Interviewer: The target is a 3'-5' exonuclease from Methylobacteriaceae: MSILVAGWDTETTGLQYGDHRFVEIAILTYDLLTEKLVDSYVTKIDPQRSIPADVQRIHGIGPKDVEGCPTWEEVAPEAHKRLEAATFTVAHNGAGFDLPFVNYELRRVRLPELTKPLVDTMLHGRGTTPNGAVPNLRVFCSALGIEYDPALAHRAEYDVDVMMRAFFNARRWGAFRDLPEETALALAA

The starting design is a 65-residue minibinder: MFPDRLFKLAIKSKVFDDSFIDVLVRMYGKFSEEDFINSFINIFDDDVTDDDLETIKELYRKYLK

In silico complex, binder last:
Amino acid sequence: MSILVAGWDTETTGLQYGDHRFVEIAILTYDLLTEKLVDSYVTKIDPQRSIPADVQRIHGIGPKDVEGCPTWEEVAPEAHKRLEAATFTVAHNGAGFDLPFVNYELRRVRLPELTKPLVDTMLHGRGTTPNGAVPNLRVFCSALGIEYDPALAHRAEYDVDVMMRAFFNARRWGAFRDLPEETALALAA
Amino acid sequence: MFPDRLFKLAIKSKVFDDSFIDVLVRMYGKFSEEDFINSFINIFDDDVTDDDLETIKELYRKYLK
């Protein structure tokens, strides 16, 4: 019997859900105890709206990259299945950004919201910075002994992979702070 | 990850629409001013100026406290 943990990340057309849509999702599922990857779901998504130029410059995903890709209606069941199959999930800034966004988008296509605890490597990762500020992903990884290669940065699968390698070190070393009780119990499983 | 770069762009350009403020309050609404400032210093990755710091402080004082 395995305990599953899923790391995940999204790219969007902008910050506010309702107006903006997904252009990419990456979900990497690991066995918690062995720390081995057991499933990978990474896809670009046709947002069915324009991608602002400033946003495209930030993540590199333009209209040609999403042409012919599945829509959120097609991706959402696969994302929901994987995130809900995990005992808990891990996302950098997920509590403030990815989780509210994905729950809105799930409701929009008539799927239930996610129910699993979330470890947020930003909010719960304050122990990795000398001043107690929230880390960016590079700082989180570096503090936990994981090299963050800028040439590979902002590739969704790469970002989730390095986040999860850092996550396993943080779990092993007891580095997370301010976890809600339910989340702390799931992490300790 | 993605939202950090949009926040940096907004601070540098001083453009703060309602959707930006809604997300800012959701993400940082429970932060002290010191925690908020230090979090943004990390986002700017050593590219923070005195003008950026003043903008960050004004945002906190106007919308978060």

Where do they meet?

Designer: The binder's first helix lies against target Leu15, Ile58 and Phe97. Its second reaches target Gln16 and Gly96, while its third helix and flanking loops meet the target from Leu123 to Arg138. Every structure and outcome here is computed, with no assay behind it.

Interviewer: The first variant is P3V+S13K+V15S+I37V. Of these binder residues, only Pro3 has a steady contact, with target Phe97.

Designer: It outperforms the start in silico and becomes the working design. Val3 touches target Leu15 as well as Phe97, and Lys13 forms a salt bridge with target Asp54. Wider hydrophobic coverage may help, but no edit is isolated.

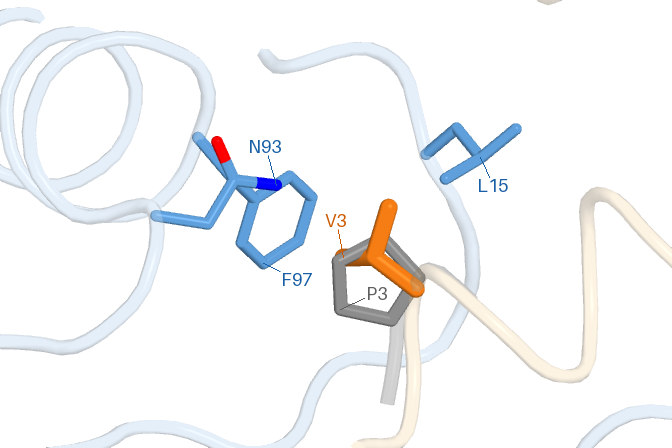
P3V with target Leu15, Asn93 and Phe97; close-ups show old side chains gray, new ones orange and target residues blue. Here and below, any dashes link polar atoms that lie close in one sampled model; some don't hold up in repeat predictions, and the text doesn't count them.

Interviewer: What about M1V+F20Y+F31H+D35N? The old residues meet target His92, Leu15, Val134 and Arg126, respectively.

Designer: The predicted effect is negative. Val1 adds target Leu137, Tyr20 keeps its partner, and His31 hydrogen-bonds to target Arg126. That may not repay the loss of Phe31's hydrophobic contact and Asp35's salt bridge.

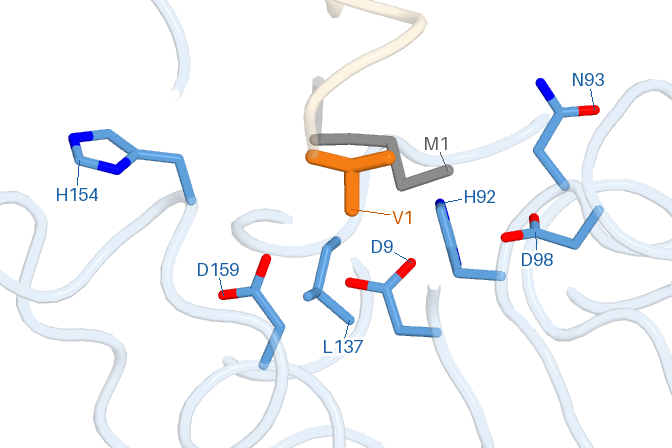
M1V amid target residues including His92, Leu137 and Asp159.

Interviewer: L24M changes a second-helix leucine with no stable target contact.

Designer: It is superior by the score and carries forward. Met24 has no stable contact either, though binder Arg5 regains a hydrogen bond to the backbone of target Ile58. The benefit may be indirect, through the binder's own packing.

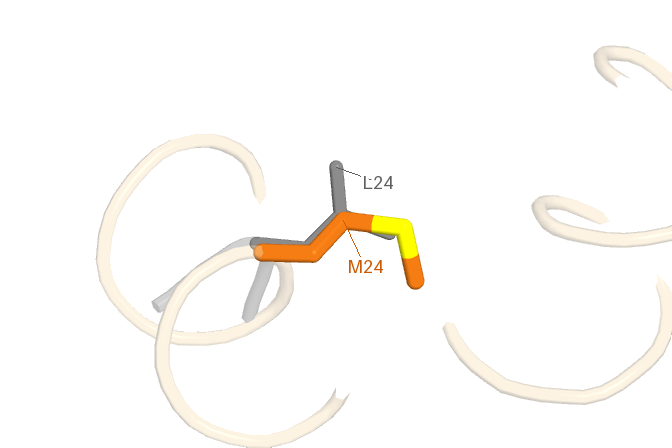
L24M, with no target residue close enough to draw.

Interviewer: R5E reverses the charge of that first-helix arginine, which also rests against target Ile58 and His154.

Designer: Predicted affinity is higher, so Glu5 joins the working design. It still touches target Ile58 but loses the hydrogen bond. The contacts don't explain the gain; longer-range electrostatics might.

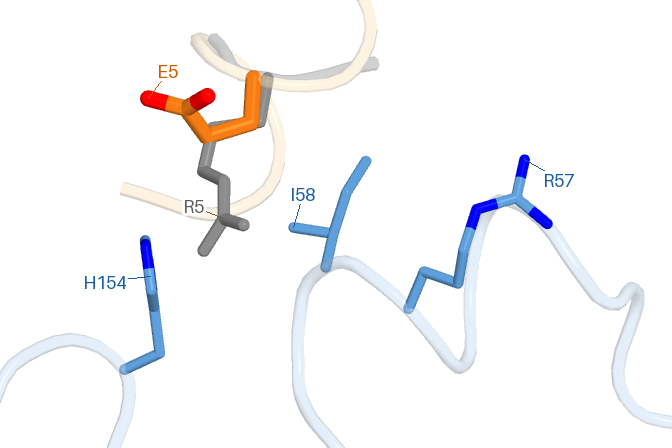
R5E beside target Arg57, Ile58 and His154.

Interviewer: And F7N+S19N? First-helix Phe7 touches target Leu15, and second-helix Ser19 hydrogen-bonds to the backbone of target Gln16.

Designer: This underperforms badly in silico, with no reliable binding pose. Putting a polar amide in place of an aromatic ring beside leucine is a plausible cause, but either edit could matter.

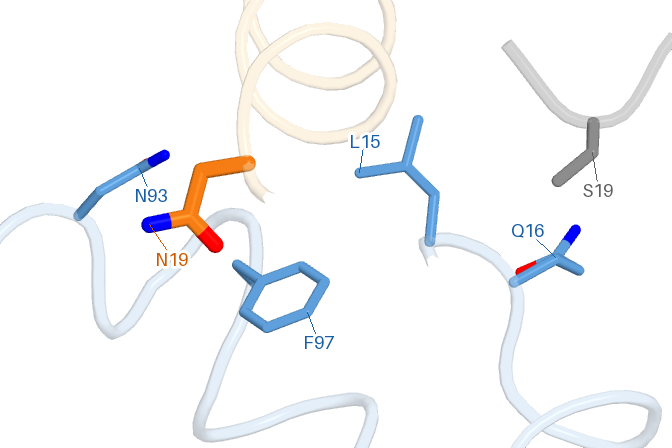
S19N laid onto the earlier design's pose, with target Leu15, Gln16, Asn93 and Phe97.

Interviewer: S19F+F31M+S39L+D45F also replaces Ser19. Binder Phe31 lies against target Leu123 and Val134, Ser39 grazes target Ala133 and Val134, and Asp45 bonds with target Asn136 and Arg138.

Designer: It is far inferior by the score, and its placement is uncertain. Phenylalanine cannot reproduce Asp45's hydrogen bond or salt bridge, which is one possible reason among several.

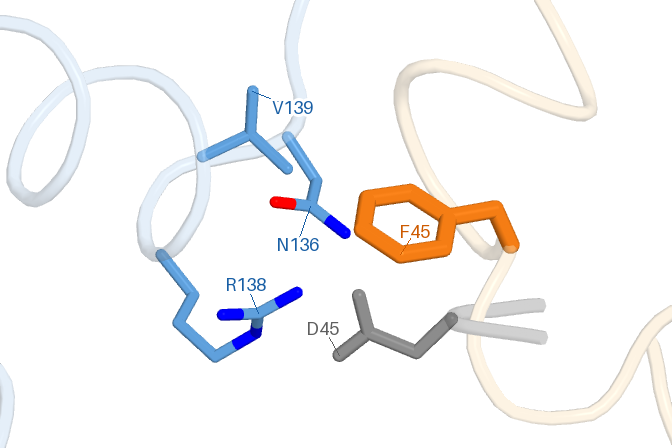
D45F laid onto the earlier design's pose, with target Asn136, Arg138 and Val139.

Interviewer: How does E5R+S39E fare? Glu5 touches target Ile58, while third-helix Ser39 only brushes the surface.

Designer: Predicted affinity is much lower. Arg5 recovers its hydrogen bond and Glu39 meets target Met122 and Val134, but binder Arg26 loses its bond to target Gly96. Undoing R5E probably costs something, as might placing a carboxylate against hydrophobic side chains.

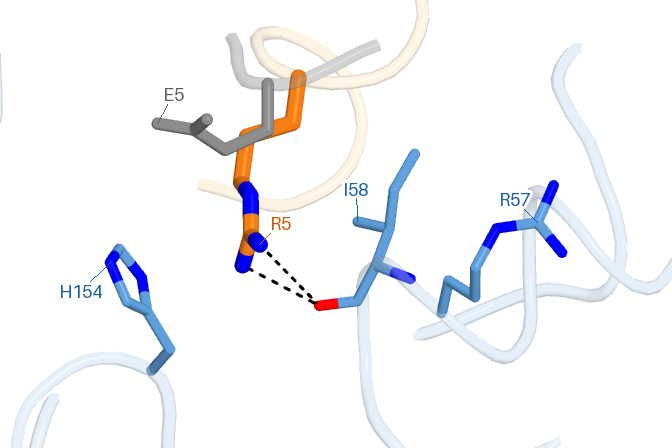
E5R beside target Arg57, Ile58 and His154.

Interviewer: F31S+D45N edits two loop residues, one on target Leu123 and Val134, the other on target Asn136 and Arg138.

Designer: The predicted effect is strongly negative, and no dependable pose emerges. Serine lacks the hydrophobic ring and asparagine lacks the charge, so either loss could loosen this side of the interface.

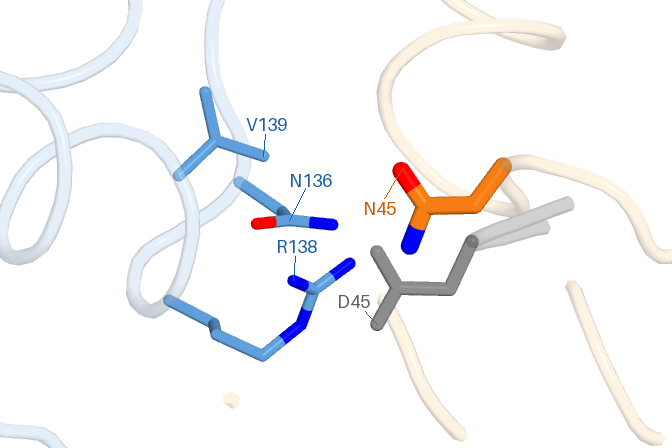
D45N with target Asn136, Arg138 and Val139.

Interviewer: Take F2S+V3P+E5R+M24L. Binder Phe2 sits among target Thr12, Val55, Ile58, His59 and Phe97. Val3 touches target Leu15 and Phe97, Glu5 target Ile58, and Met24 nothing steadily.

Designer: In silico, it underperforms by a wide margin. Ser2 merely grazes target Glu11, Pro3 keeps only target Phe97, and Arg5 bonds to target Ile58 again. Emptying Phe2's pocket probably hurts, but the variant also undoes earlier gains.

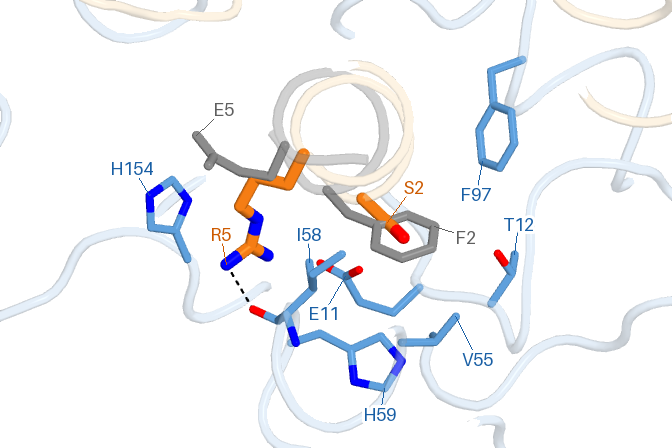
F2S and E5R with target residues including Ile58, His59, Phe97 and His154.

Interviewer: D46N alters a loop aspartate that has no regular partner on the target.

Designer: It is far inferior by the score. Asn46 has no partner either, so contacts offer no explanation. The lost charge might affect loop shape or attraction at a distance.

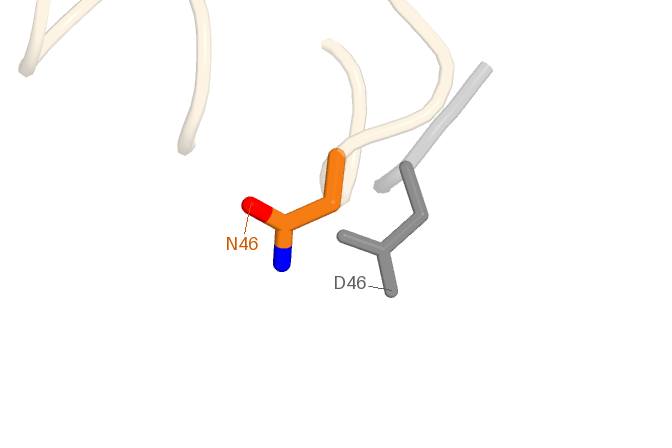
D46N, with no target residue within drawing range.

Interviewer: And E34K, in the third helix? Glu34 also lacks steady target contact.

Designer: Predicted affinity is far lower. Lys34 gains no contact, and binder Phe2 loses target Val55. Like D46N, this makes the binder more positive, which may be unfavorable.

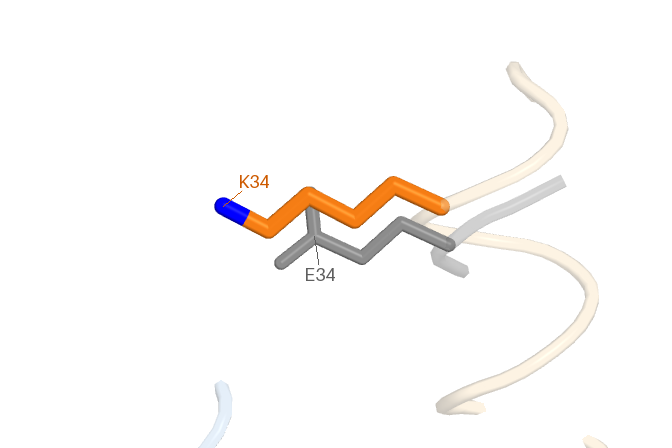
E34K, with no target residue near enough to show.

Interviewer: K30N+F40M changes a loop residue and a third-helix residue, neither in steady contact with the target.

Designer: The predicted effect is positive, and both enter the working design. Neither new residue engages the target, but binder Ser39 gains a hydrogen bond to the backbone of target Val134. Repacking or removal of a positive charge could be responsible.

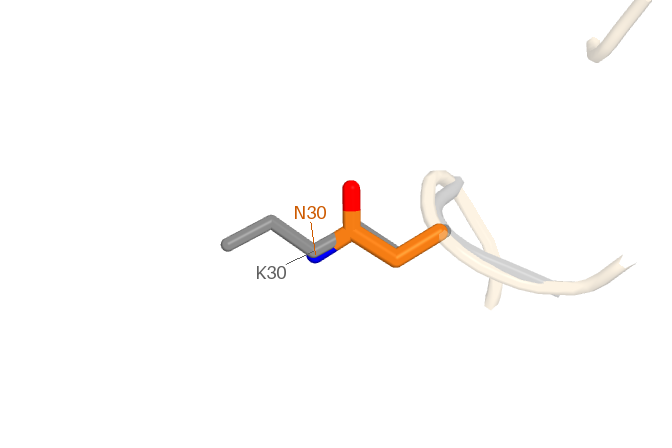
K30N, with no target residue close enough to appear.

Interviewer: What of K13E+V23T+D50E+E54K? Lys13 pairs with target Asp54, and Val23 touches target Leu15 and Gln16. The binder's fourth-helix Asp50 and Glu54 have no stable contacts.

Designer: It is about level by the score, so the working design stands. The salt bridge disappears, and Thr23 keeps only target Leu15. That bridge seems dispensable, unless the other edits compensate.

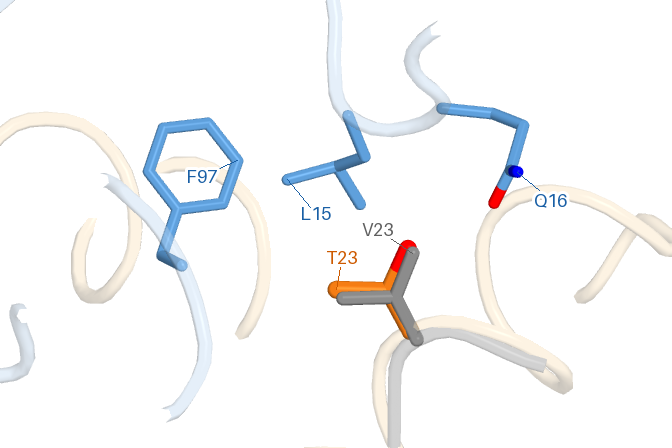
V23T beside target Leu15, Gln16 and Phe97.

Interviewer: F2A+F20Y changes the pocket-filling Phe2 and second-helix Phe20, which skims target Leu15.

Designer: This variant underperforms in silico. Ala2 touches target Ile58 and hydrogen-bonds through its backbone to target Glu11, while Tyr20 rests on target Leu15. A methyl group probably fills too little of the pocket, although F20Y may share the blame.

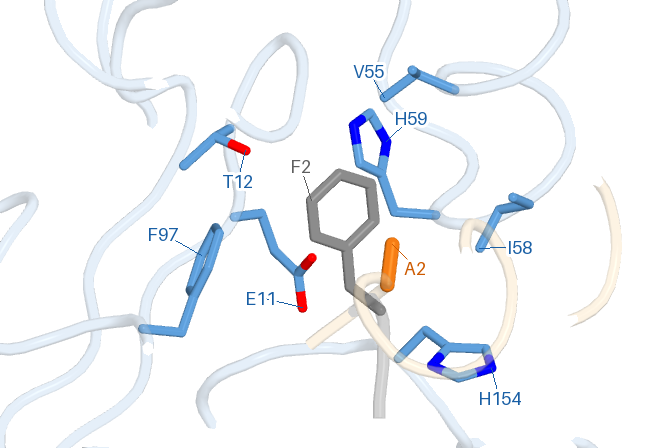
F2A with target residues including Glu11, Ile58, His59 and Phe97.

Interviewer: What does S19D do? Ser19 now rests against target Gln16.

Designer: Predicted affinity is essentially unchanged, and the edit isn't kept. Asp19 holds the same contact, suggesting that serine itself is not required.

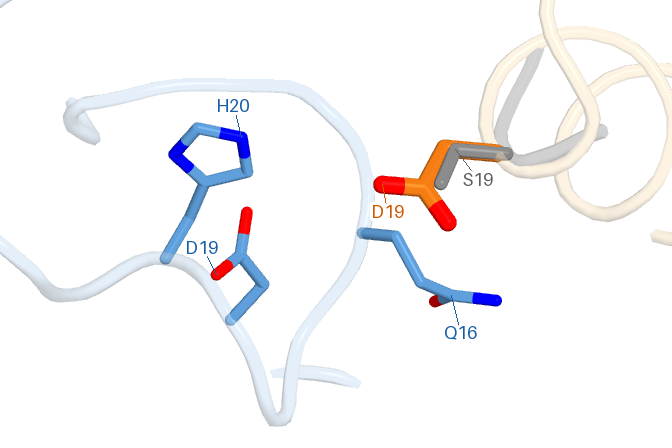
S19D near target Gln16, Asp19 and His20.

Interviewer: M27F replaces a second-helix methionine lying against target Gly96.

Designer: The predicted effect is neutral, so Met27 stays. Phe27 also reaches target Phe97, but losses elsewhere, including binder Arg26's contact with target Pro100, may offset that.

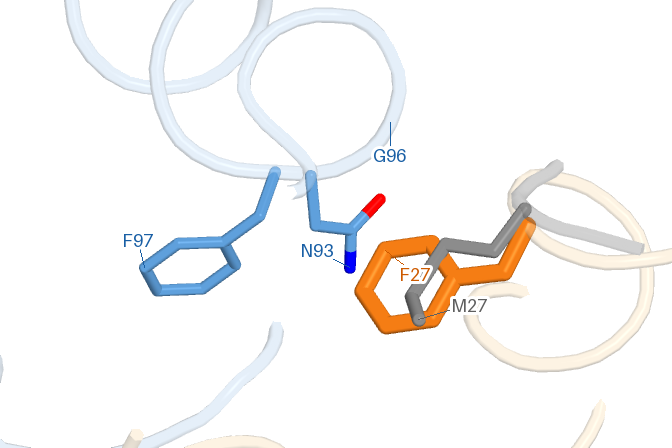
M27F beside target Asn93, Gly96 and Phe97.

Interviewer: And M24L? Met24 still has no steady target contact.

Designer: It is inferior by the score. Leu24 makes none either, and binder Ser39 loses its bond to target Val134. This agrees with L24M and again suggests an indirect role for methionine.

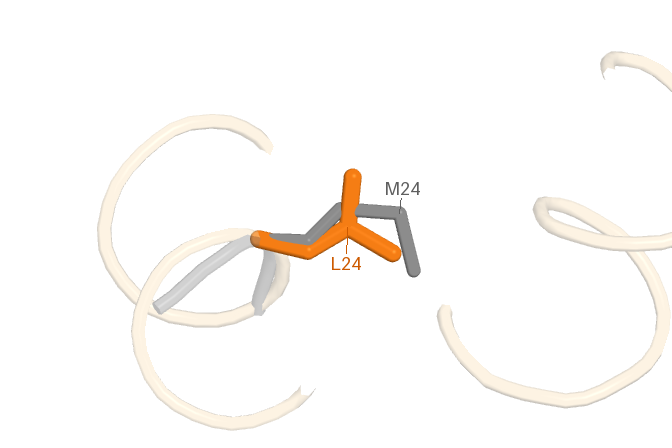
M24L, with no target residue near enough to draw.

Interviewer: Which design comes out best overall?

Designer: The one carrying P3V+R5E+S13K+V15S+L24M+K30N+I37V+F40M. It is far superior to the start by the score, with a confidently predicted interface: MFVDELFKLAIKKKSFDDSFIDVMVRMYGNFSEEDFVNSMINIFDDDVTDDDLETIKELYRKYLK

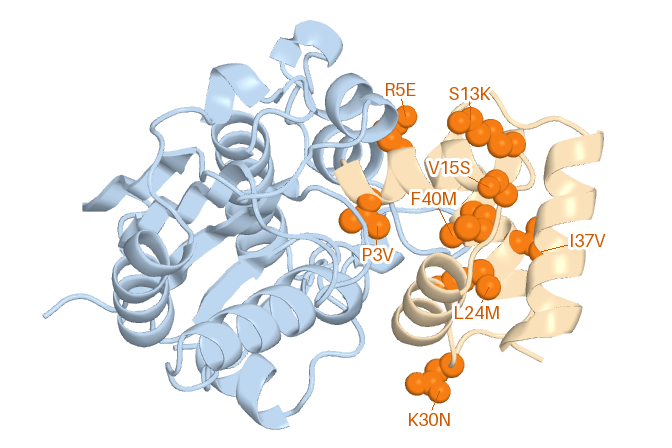
The final complex, with the target pale blue, the binder pale orange and side chains that differ from the start as orange spheres.

Interviewer: So what does this target want from a binder?

Designer: The predictions favor a hydrophobic face on the first helix: a large aromatic at position 2 among target Val55, Ile58, His59 and Phe97, with Val3, Leu6 and Phe7 covering target Leu15. Across the site, they favor Phe31 on target Leu123 and Val134, and acidic residues at 35 and 45 facing target Arg126 and Arg138. These preferences rest on modelled contacts and combined edits. Binder Arg26 and Asn42 add hydrogen bonds to the target's backbone, though no variant tests them.

Single edits favor glutamate over arginine at binder position 5, methionine over leucine at 24, and keeping Glu34 and Asp46, although only Glu5 among these steadily touches the target. Position 19 tolerates aspartate and 27 tolerates phenylalanine, without gain. The predictions argue against shrinking the interface aromatics or making them polar, and against neutralizing or reversing the acidic residues in and just after the third helix.